Designing a minibinder against a phage tail protein

The surface our binder covers is the exposed edge of a beta strand and the largely hydrophobic patch beside it, bordered by charged side chains. It belongs to a phage tail protein from a Bacteroidales bacterium.

Target sequence: MDGTRVFQYQLTIKYGTKLIKGLKTTGLKIKPNYEEILLKEQEGDPEEELIDYDTEMSIAGDTWERAASEAATHEDFETLREAASSGVSVAFVYGRMSSGEKIVSGNAKLQDWSEDAGSEKKAGSWSGSMKAVKGTVVFGTYSG

Starting binder, 65 residues: SMSPKEFLIEMLKLMREDVEEAKDKEPYPVEIVAELGPGMNLEIVGEFSQEEAIAELDKALKELQ

Here is the predicted structure of the unmutated complex.
Amino acid sequence: MDGTRVFQYQLTIKYGTKLIKGLKTTGLKIKPNYEEILLKEQEGDPEEELIDYDTEMSIAGDTWERAASEAATHEDFETLREAASSGVSVAFVYGRMSSGEKIVSGNAKLQDWSEDAGSEKKAGSWSGSMKAVKGTVVFGTYSG
Amino acid sequence: SMSPKEFLIEMLKLMREDVEEAKDKEPYPVEIVAELGPGMNLEIVGEFSQEEAIAELDKALKELQ
């Protein structure tokens, strides 16, 4: 174990420069993004060309409050809630945050935000999807 | 930079190592979906036992390699 992973087998995500307080699970979707190529002389079905990959990270967690000492390193879910409603784009890094390890990075918009209320003795939960902005995605190596 | 396929292979290897080292008997949630082209499609979604998760990860690595 070499970092800030939520579960031993799970990769984690930085939202901007911070980890996410209460993050429990992450998921990854990578799909090709094809676009039709329409040529004026074309008589049959349109051809498709790979334009880029659509990269999306699912995230889910609990509404635990961060400690004051965590303010510089961890983001609260309330910031994510506001980002999801506003549609702002933010930098992300997803993967294993150790020097030399593989990551995917880019900018993403948070969408599909959902919260379930907790009980008197249990924090609520939240989930969302970070959809990467096309043209910003790099699959590479963590250097920090 | 590296290709999405290369990244996915390395990520799956790391996840496999972590699942193998886990001492927890709770289900292991996994959510990975990728469509990288013919013969390179992958979907691992569910809550697995340790052995089931390792089997799914091994199957995916075999398909990608």

Every structure here is computed, and every effect rests on a model's assessment of the interface, with nothing measured.

At the start, binder Glu31, Val33 and Glu35 pair through their backbones with target Leu28 and Ile30, while the binder's first helix lays Pro4, Phe7 and Met11 on the patch. Each mutant makes substitutions in the best binder so far, which we call the template.

Is binding expected to suffer from Asp18Glu, Ile32Met and Ala34Trp together? Binder Asp18 rests on target Tyr9, while Ile32 and Ala34 graze target Leu28 and Ile30, respectively.

Prediction: Yes, it is impaired. The mutant cannot be placed reliably, so its contacts offer no explanation.

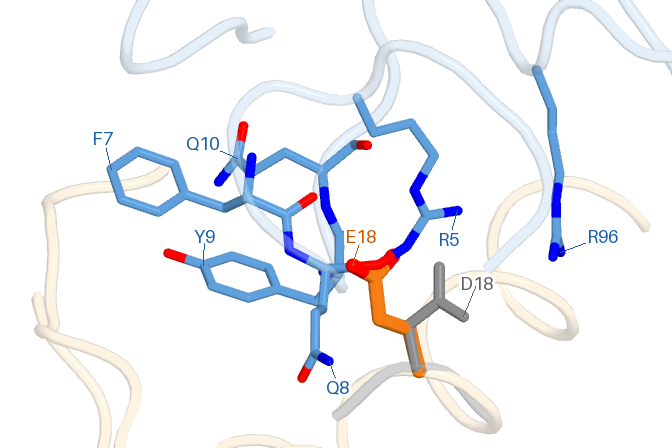
Asp18Glu near target Tyr9 and Arg96, with the old side chain gray, the new one orange and target residues blue. Dashes in these pictures mark polar contacts in a single prediction; the discussion ignores those that don't recur across predictions.

Which tag fits Asp18Arg, a charge reversal beside target Tyr9: better, worse or tie?

Prediction: Better, and this becomes the template. Arg18 forms a salt bridge with target Glu101 and lies against target Arg96. The bridge and packing probably outweigh the repulsion between the arginines.

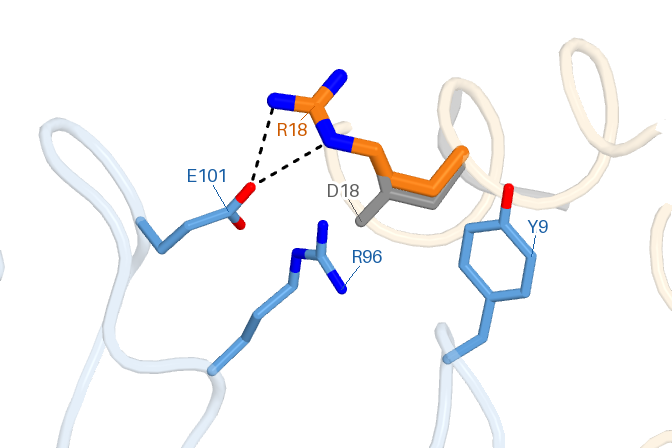
Asp18Arg with target Tyr9, Arg96 and Glu101.

Do Arg18Asp and Glu31Asn raise, lower or preserve predicted binding? Arg18 holds that bridge, and Glu31 sits over target Gly27 while pairing with target Leu28.

Prediction: They lower it. Asp18 bridges to target Arg96 instead, and Asn31 keeps the pairing and hydrogen-bonds to target Ser58. The helix loses contacts with target Glu101 and Lys102, a plausible cause, though neither substitution is isolated.

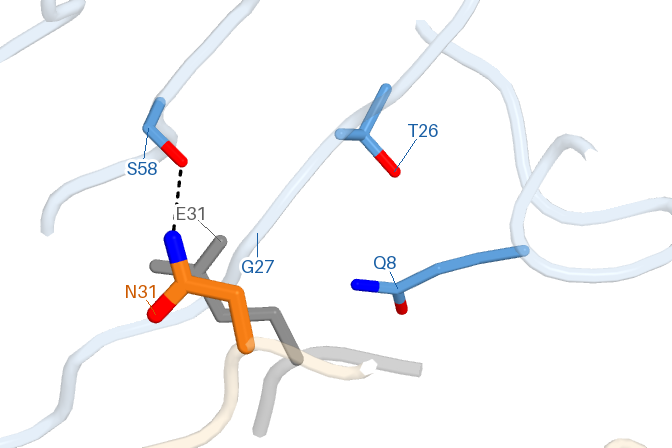
Glu31Asn with target Gly27 and Ser58.

Does Phe7Trp impair modelled binding? Binder Phe7 nestles among target Leu28, Lys102, Ile103 and Phe139.

Prediction: No, it is roughly preserved, and the template stands. Tryptophan hydrogen-bonds to the target backbone at Ile103 and Gly140, but binder Met2 and Leu8 lose packing, which may cancel the gain.

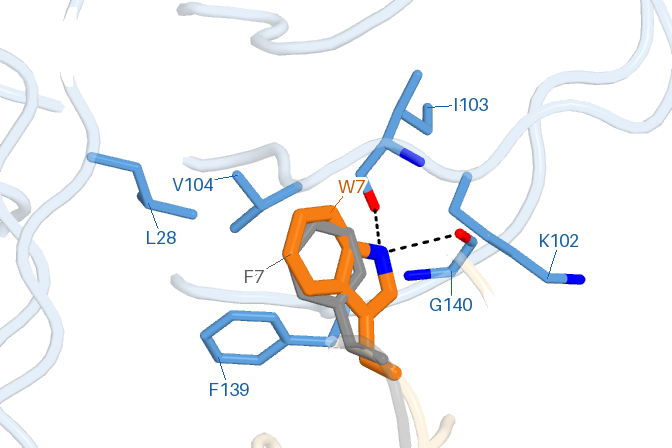
Phe7Trp among target Leu28, Ile103, Phe139 and Gly140.

Is Leu36Met better, worse or a tie? The leucine only brushes target Ile30 and Tyr53.

Prediction: Worse. Methionine settles against target Tyr53, while binder Met2 loses target Gly140. This exchange does not clearly explain the decline.

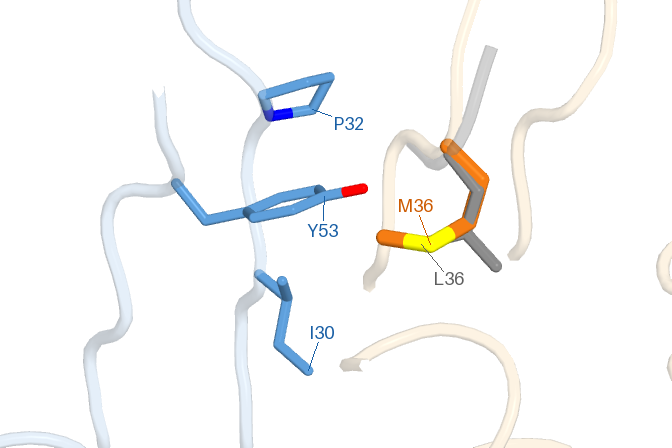
Leu36Met with target Ile30, Pro32 and Tyr53.

Does Pro4Phe raise, lower or preserve computed binding? Pro4, at the start of the helix, touches target Tyr53 and Phe139.

Prediction: It lowers it greatly, leaving no trustworthy placement. The site may be too tight for a phenyl ring, and proline may also help start the helix.

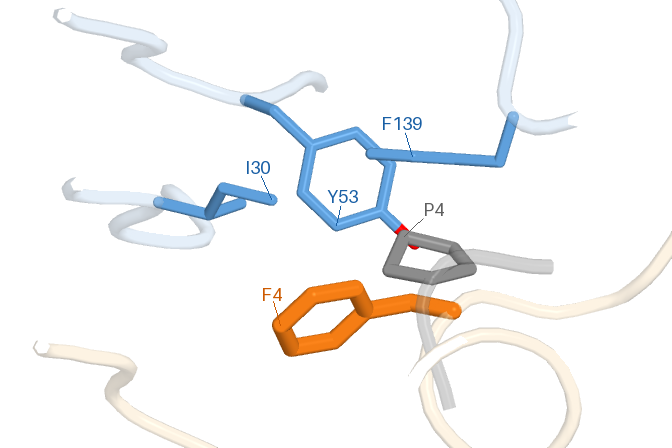
Pro4Phe with target Ile30, Tyr53 and Phe139.

Is predicted binding impaired by Met11Phe with Tyr28Phe? Met11 leans on target Lys102, and binder Tyr28 has no lasting contact in this template.

Prediction: Not at all; it is greatly enhanced, and both join the template. Phe11 reaches target Leu11 as well as Lys102, binder Met15 moves from target Leu11 to Tyr9, and binder Pro29 meets target Thr25. Phe28 still has no regular partner, so fuller hydrophobic packing at position 11 is a tempting explanation, but the credit belongs to the pair.

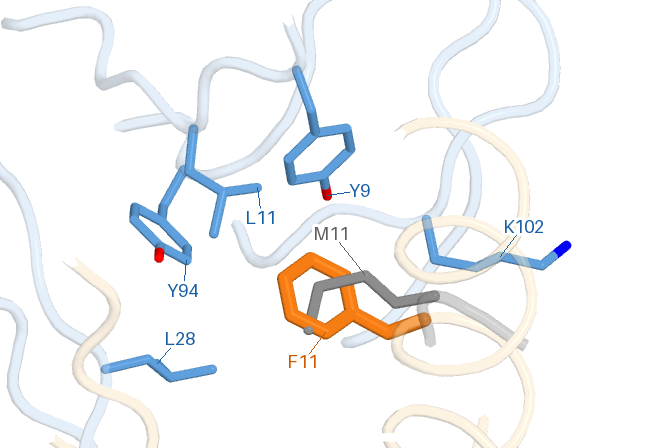
Met11Phe with target Leu11, Tyr94 and Lys102.

How would you tag Ala34Ser, at a residue just touching target Ile30: better, worse or tie?

Prediction: Far worse. Serine contacts target Ile30 and hydrogen-bonds to its backbone, while binder Met15 loses target Tyr9. A hydroxyl must shed water to enter an interface, and the new bond may not repay that cost.

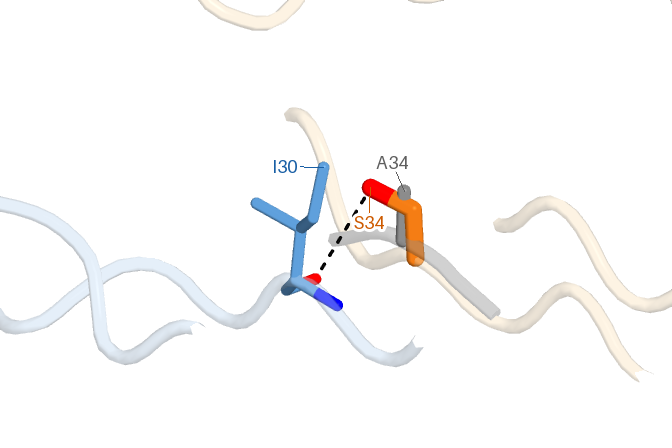
Ala34Ser beside target Ile30.

Should we expect Phe7Tyr to raise, lower or preserve binding? The ring now touches target Leu28, Lys102, Ile103, Val104 and Phe139.

Prediction: It lowers it sharply, and the binder's position becomes uncertain. Since the larger tryptophan is tolerated, a poorly placed hydroxyl is a likelier cause than bulk alone.

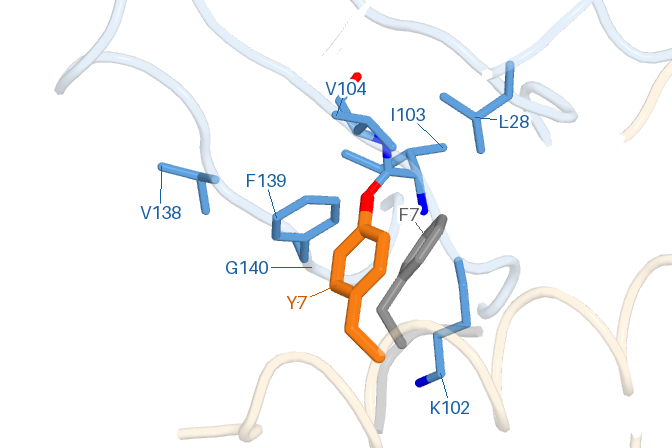
Phe7Tyr among target Leu28, Ile103, Val104 and Phe139.

Do Pro4Ala and Leu8Phe impair computed binding? Pro4 sits against target Tyr53 and Phe139, and Leu8 against target Ile30.

Prediction: Yes, severely. No dependable complex emerges, and either losing proline or crowding position 8 could be responsible.

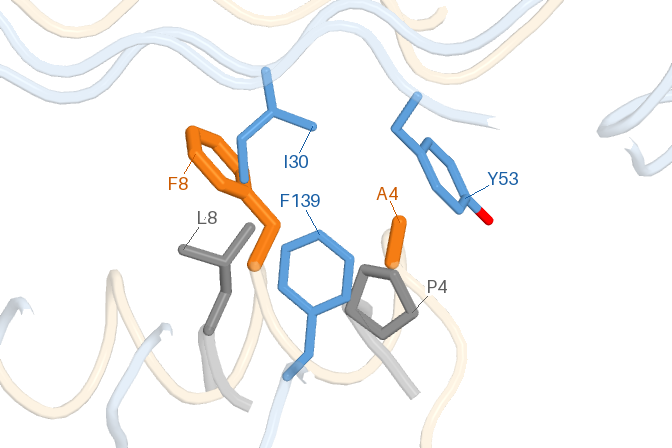
Pro4Ala and Leu8Phe with target Ile30, Tyr53 and Phe139.

Better, worse or tie for Glu31Asn, Ala34Ser and Leu36Ser? Glu31 contacts target Gly27, Leu28 and Ser58, while Ala34 and Leu36 skim target Ile30 and Tyr53.

Prediction: Far worse. The binder shifts, Asn31 lacks the bond to target Ser58, Ser34 bonds to the backbone of target Ile30, and Ser36 grazes target Pro32 and Tyr34. Ala34Ser was costly alone and may account for much of this.

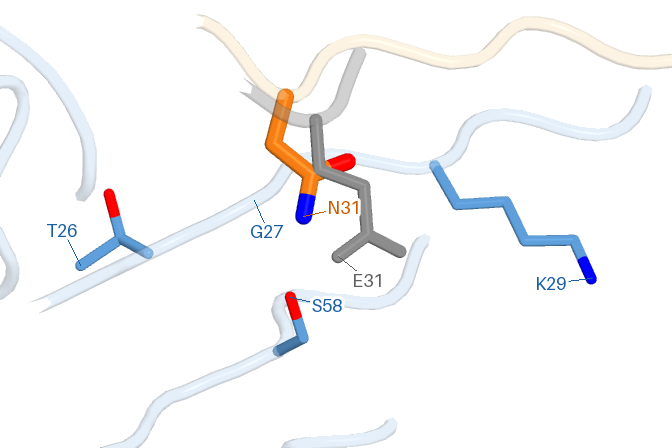
Glu31Asn with target Gly27, Lys29 and Ser58.

Do Met15Asn, Glu31Lys and Ile32Arg raise, lower or preserve modelled binding? Met15 touches target Tyr9, Glu31 bonds to target Leu28 and Ser58, and Ile32 brushes that same leucine.

Prediction: They lower it greatly, with no reliable structure to inspect. Added positive charge near target Lys29 and the loss of hydrophobic side chains are both possible causes.

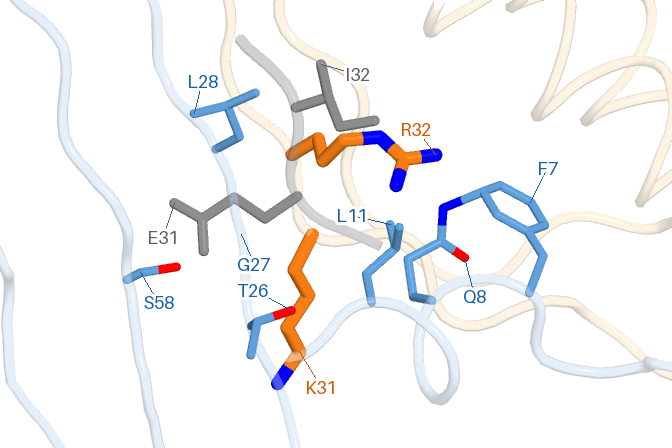
Glu31Lys and Ile32Arg with target Gly27, Leu28 and Ser58.

Is binding expected to suffer from Leu36Lys, where leucine lightly touches target Tyr53?

Prediction: Yes, it is impaired. Lysine only grazes target Pro32. Contacts appear elsewhere, including a salt bridge from binder Glu35 to target Lys29, so the contacts leave this loss unexplained.

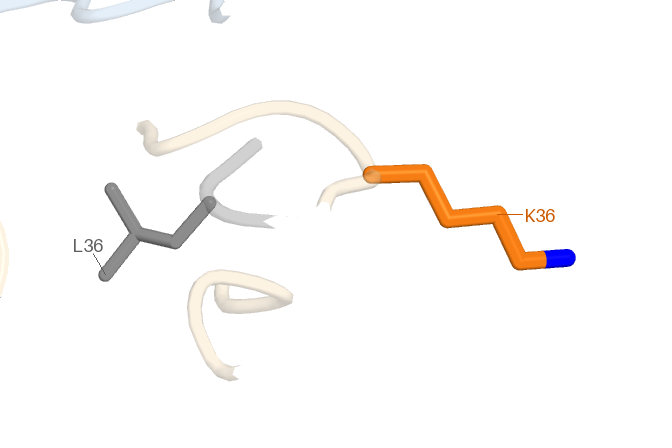
Leu36Lys, with no target residue near enough to draw.

Which tag suits Phe11Leu with Glu31Asp: better, worse or tie? Phe11 lies against target Leu11 and Lys102, and the Glu31 side chain reaches target Ser58.

Prediction: Worse. The new leucine keeps the same partners, but Asp31 loses the bond to target Ser58, and binder Pro29 leaves target Thr25. Shorter reach at either position could be the reason.

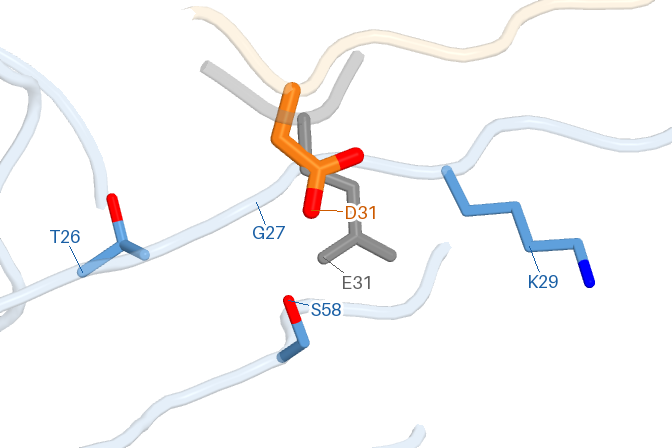
Glu31Asp with target Gly27, Lys29 and Ser58.

Does predicted binding rise, fall or hold with Ala22Glu, Glu31Lys and Glu35Pro? Ala22 skims target Phe7 and Gln8, while Glu31 and Glu35 pair with target Leu28 and Ile30.

Prediction: It falls steeply, and the model cannot settle on a placement. Proline lacks the backbone NH used in strand pairing, and lysine may repel target Lys29, but the effects cannot be separated.

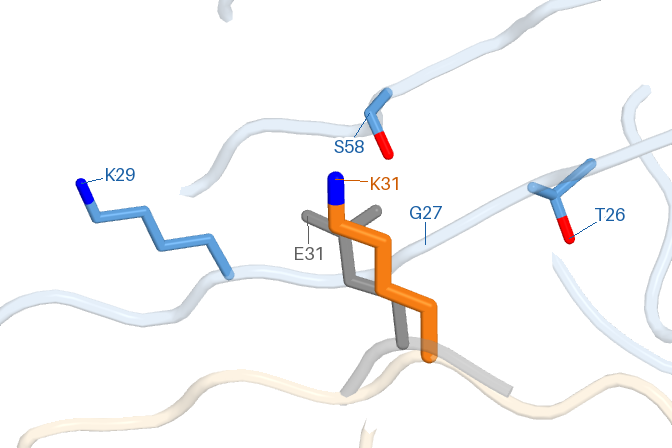
Glu31Lys with target Gly27, Lys29 and Ser58.

Is computed binding impaired by Phe7Trp, Asp24Ile and Glu63Ile? Binder Phe7 occupies its pocket by target Val104 and Phe139, Asp24 brushes target Val6 and Gln8, and Glu63 has no consistent target partner.

Prediction: No, it is enhanced, and all three enter the template. Trp7 keeps the pocket contacts and bonds to the backbone of target Ile103 and Gly140, while neither isoleucine holds on to the target. Tryptophan alone tied earlier, so the gain may depend on the isoleucines or on the template now carrying Phe11 and Phe28.

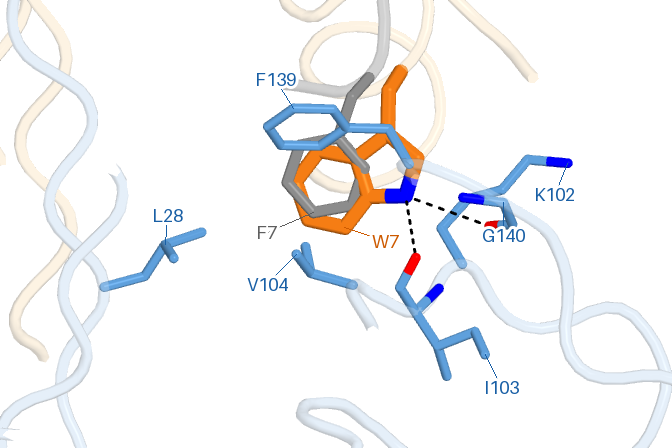
Phe7Trp among target Ile103, Val104, Phe139 and Gly140.

Is Ser49Pro, in a binder loop without lasting target contact, better, worse or a tie?

Prediction: Worse. Proline finds no target partner either, yet binder Arg18, Pro29 and Glu35 lose contacts with target Arg96, Thr25 and Tyr34, respectively. A stiffer loop may disturb the interface from a distance.

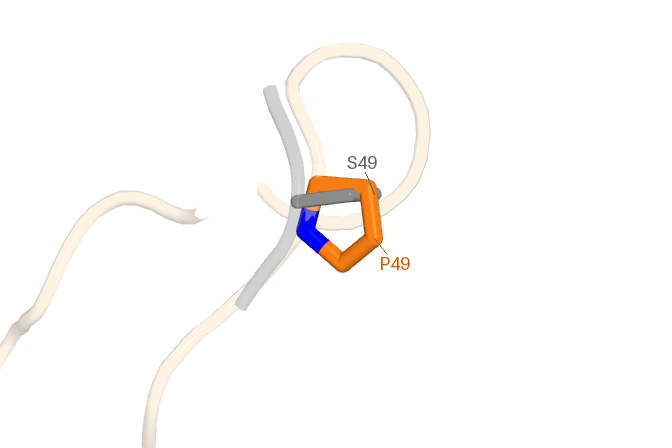
Ser49Pro, with no target residue close enough to show.

Do Pro4Asn and Leu14Ile raise, lower or preserve expected binding? Pro4 touches target Tyr53 and Phe139, and Leu14 touches target Glu101.

Prediction: They lower it. Asn4 keeps only target Phe139, Ile14 moves to target Lys102, and binder Met2 loses its backbone bond to target Phe139. The start of the helix may be loosened, though either substitution could contribute.

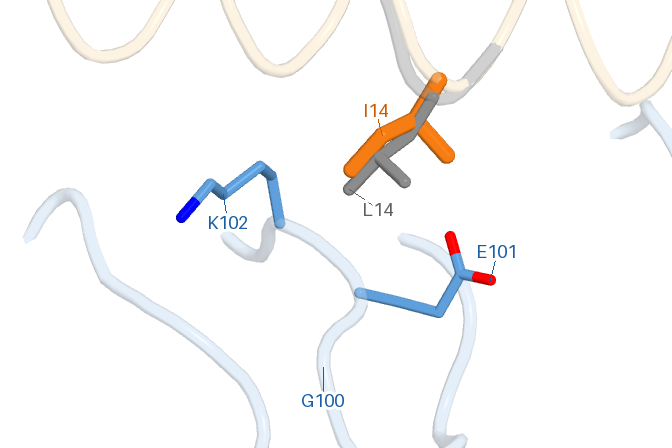
Leu14Ile with target Gly100, Glu101 and Lys102.

Does Lys5Arg impair modelled binding? This helix lysine has no regular contact with the target.

Prediction: No, it is about preserved, and the template is kept. Arginine also stays clear of the target and retains the charge, which probably explains the tie, although binder Pro29 loses target Thr25.

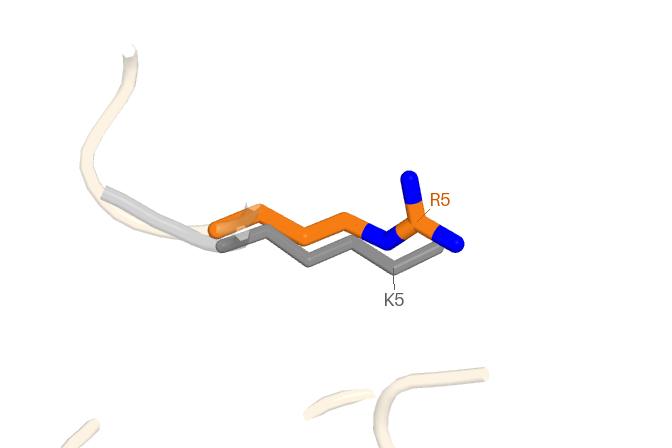
Lys5Arg, with no target residue within drawing range.

The best design overall carries Phe7Trp, Met11Phe, Asp18Arg, Asp24Ile, Tyr28Phe and Glu63Ile. It is predicted to be far better than the start, with a confidently modelled interface.

Final sequence: SMSPKEWLIEFLKLMRERVEEAKIKEPFPVEIVAELGPGMNLEIVGEFSQEEAIAELDKALKILQ

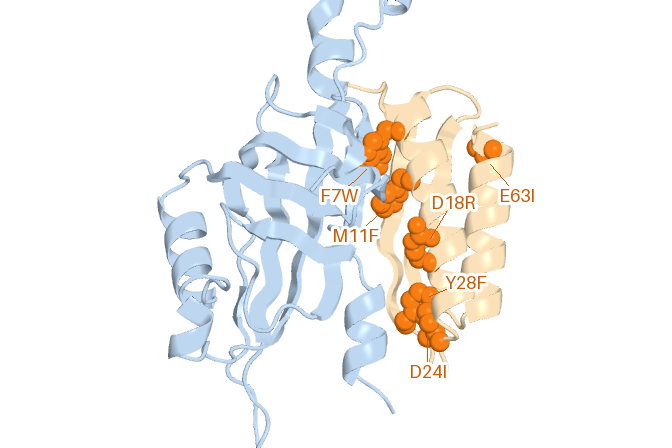
The whole final complex, with the target pale blue, the binder pale orange and side chains that differ from the start as orange spheres.

So what does this target want? The predictions favor a binder strand that pairs with target Leu28 and Ile30 through positions 31, 33 and 35. Glutamate at 31 reaches target Ser58 and Lys29, alanine suits 34, and leucine suits 36. Ahead of the helix, binder Met2 bonds to the backbone of target Phe139. Along it, the predictions favor proline at 4, tryptophan or phenylalanine in the pocket at 7, probably phenylalanine at 11, and arginine at 18 to meet target Glu101.

They disfavor phenylalanine at binder position 4, tyrosine at 7, serine at 34, methionine or lysine at 36, and proline at 49. Other replacements of Pro4, lysine or shorter side chains at 31, and proline at 35 also look unfavorable, though that evidence comes only from combined substitutions.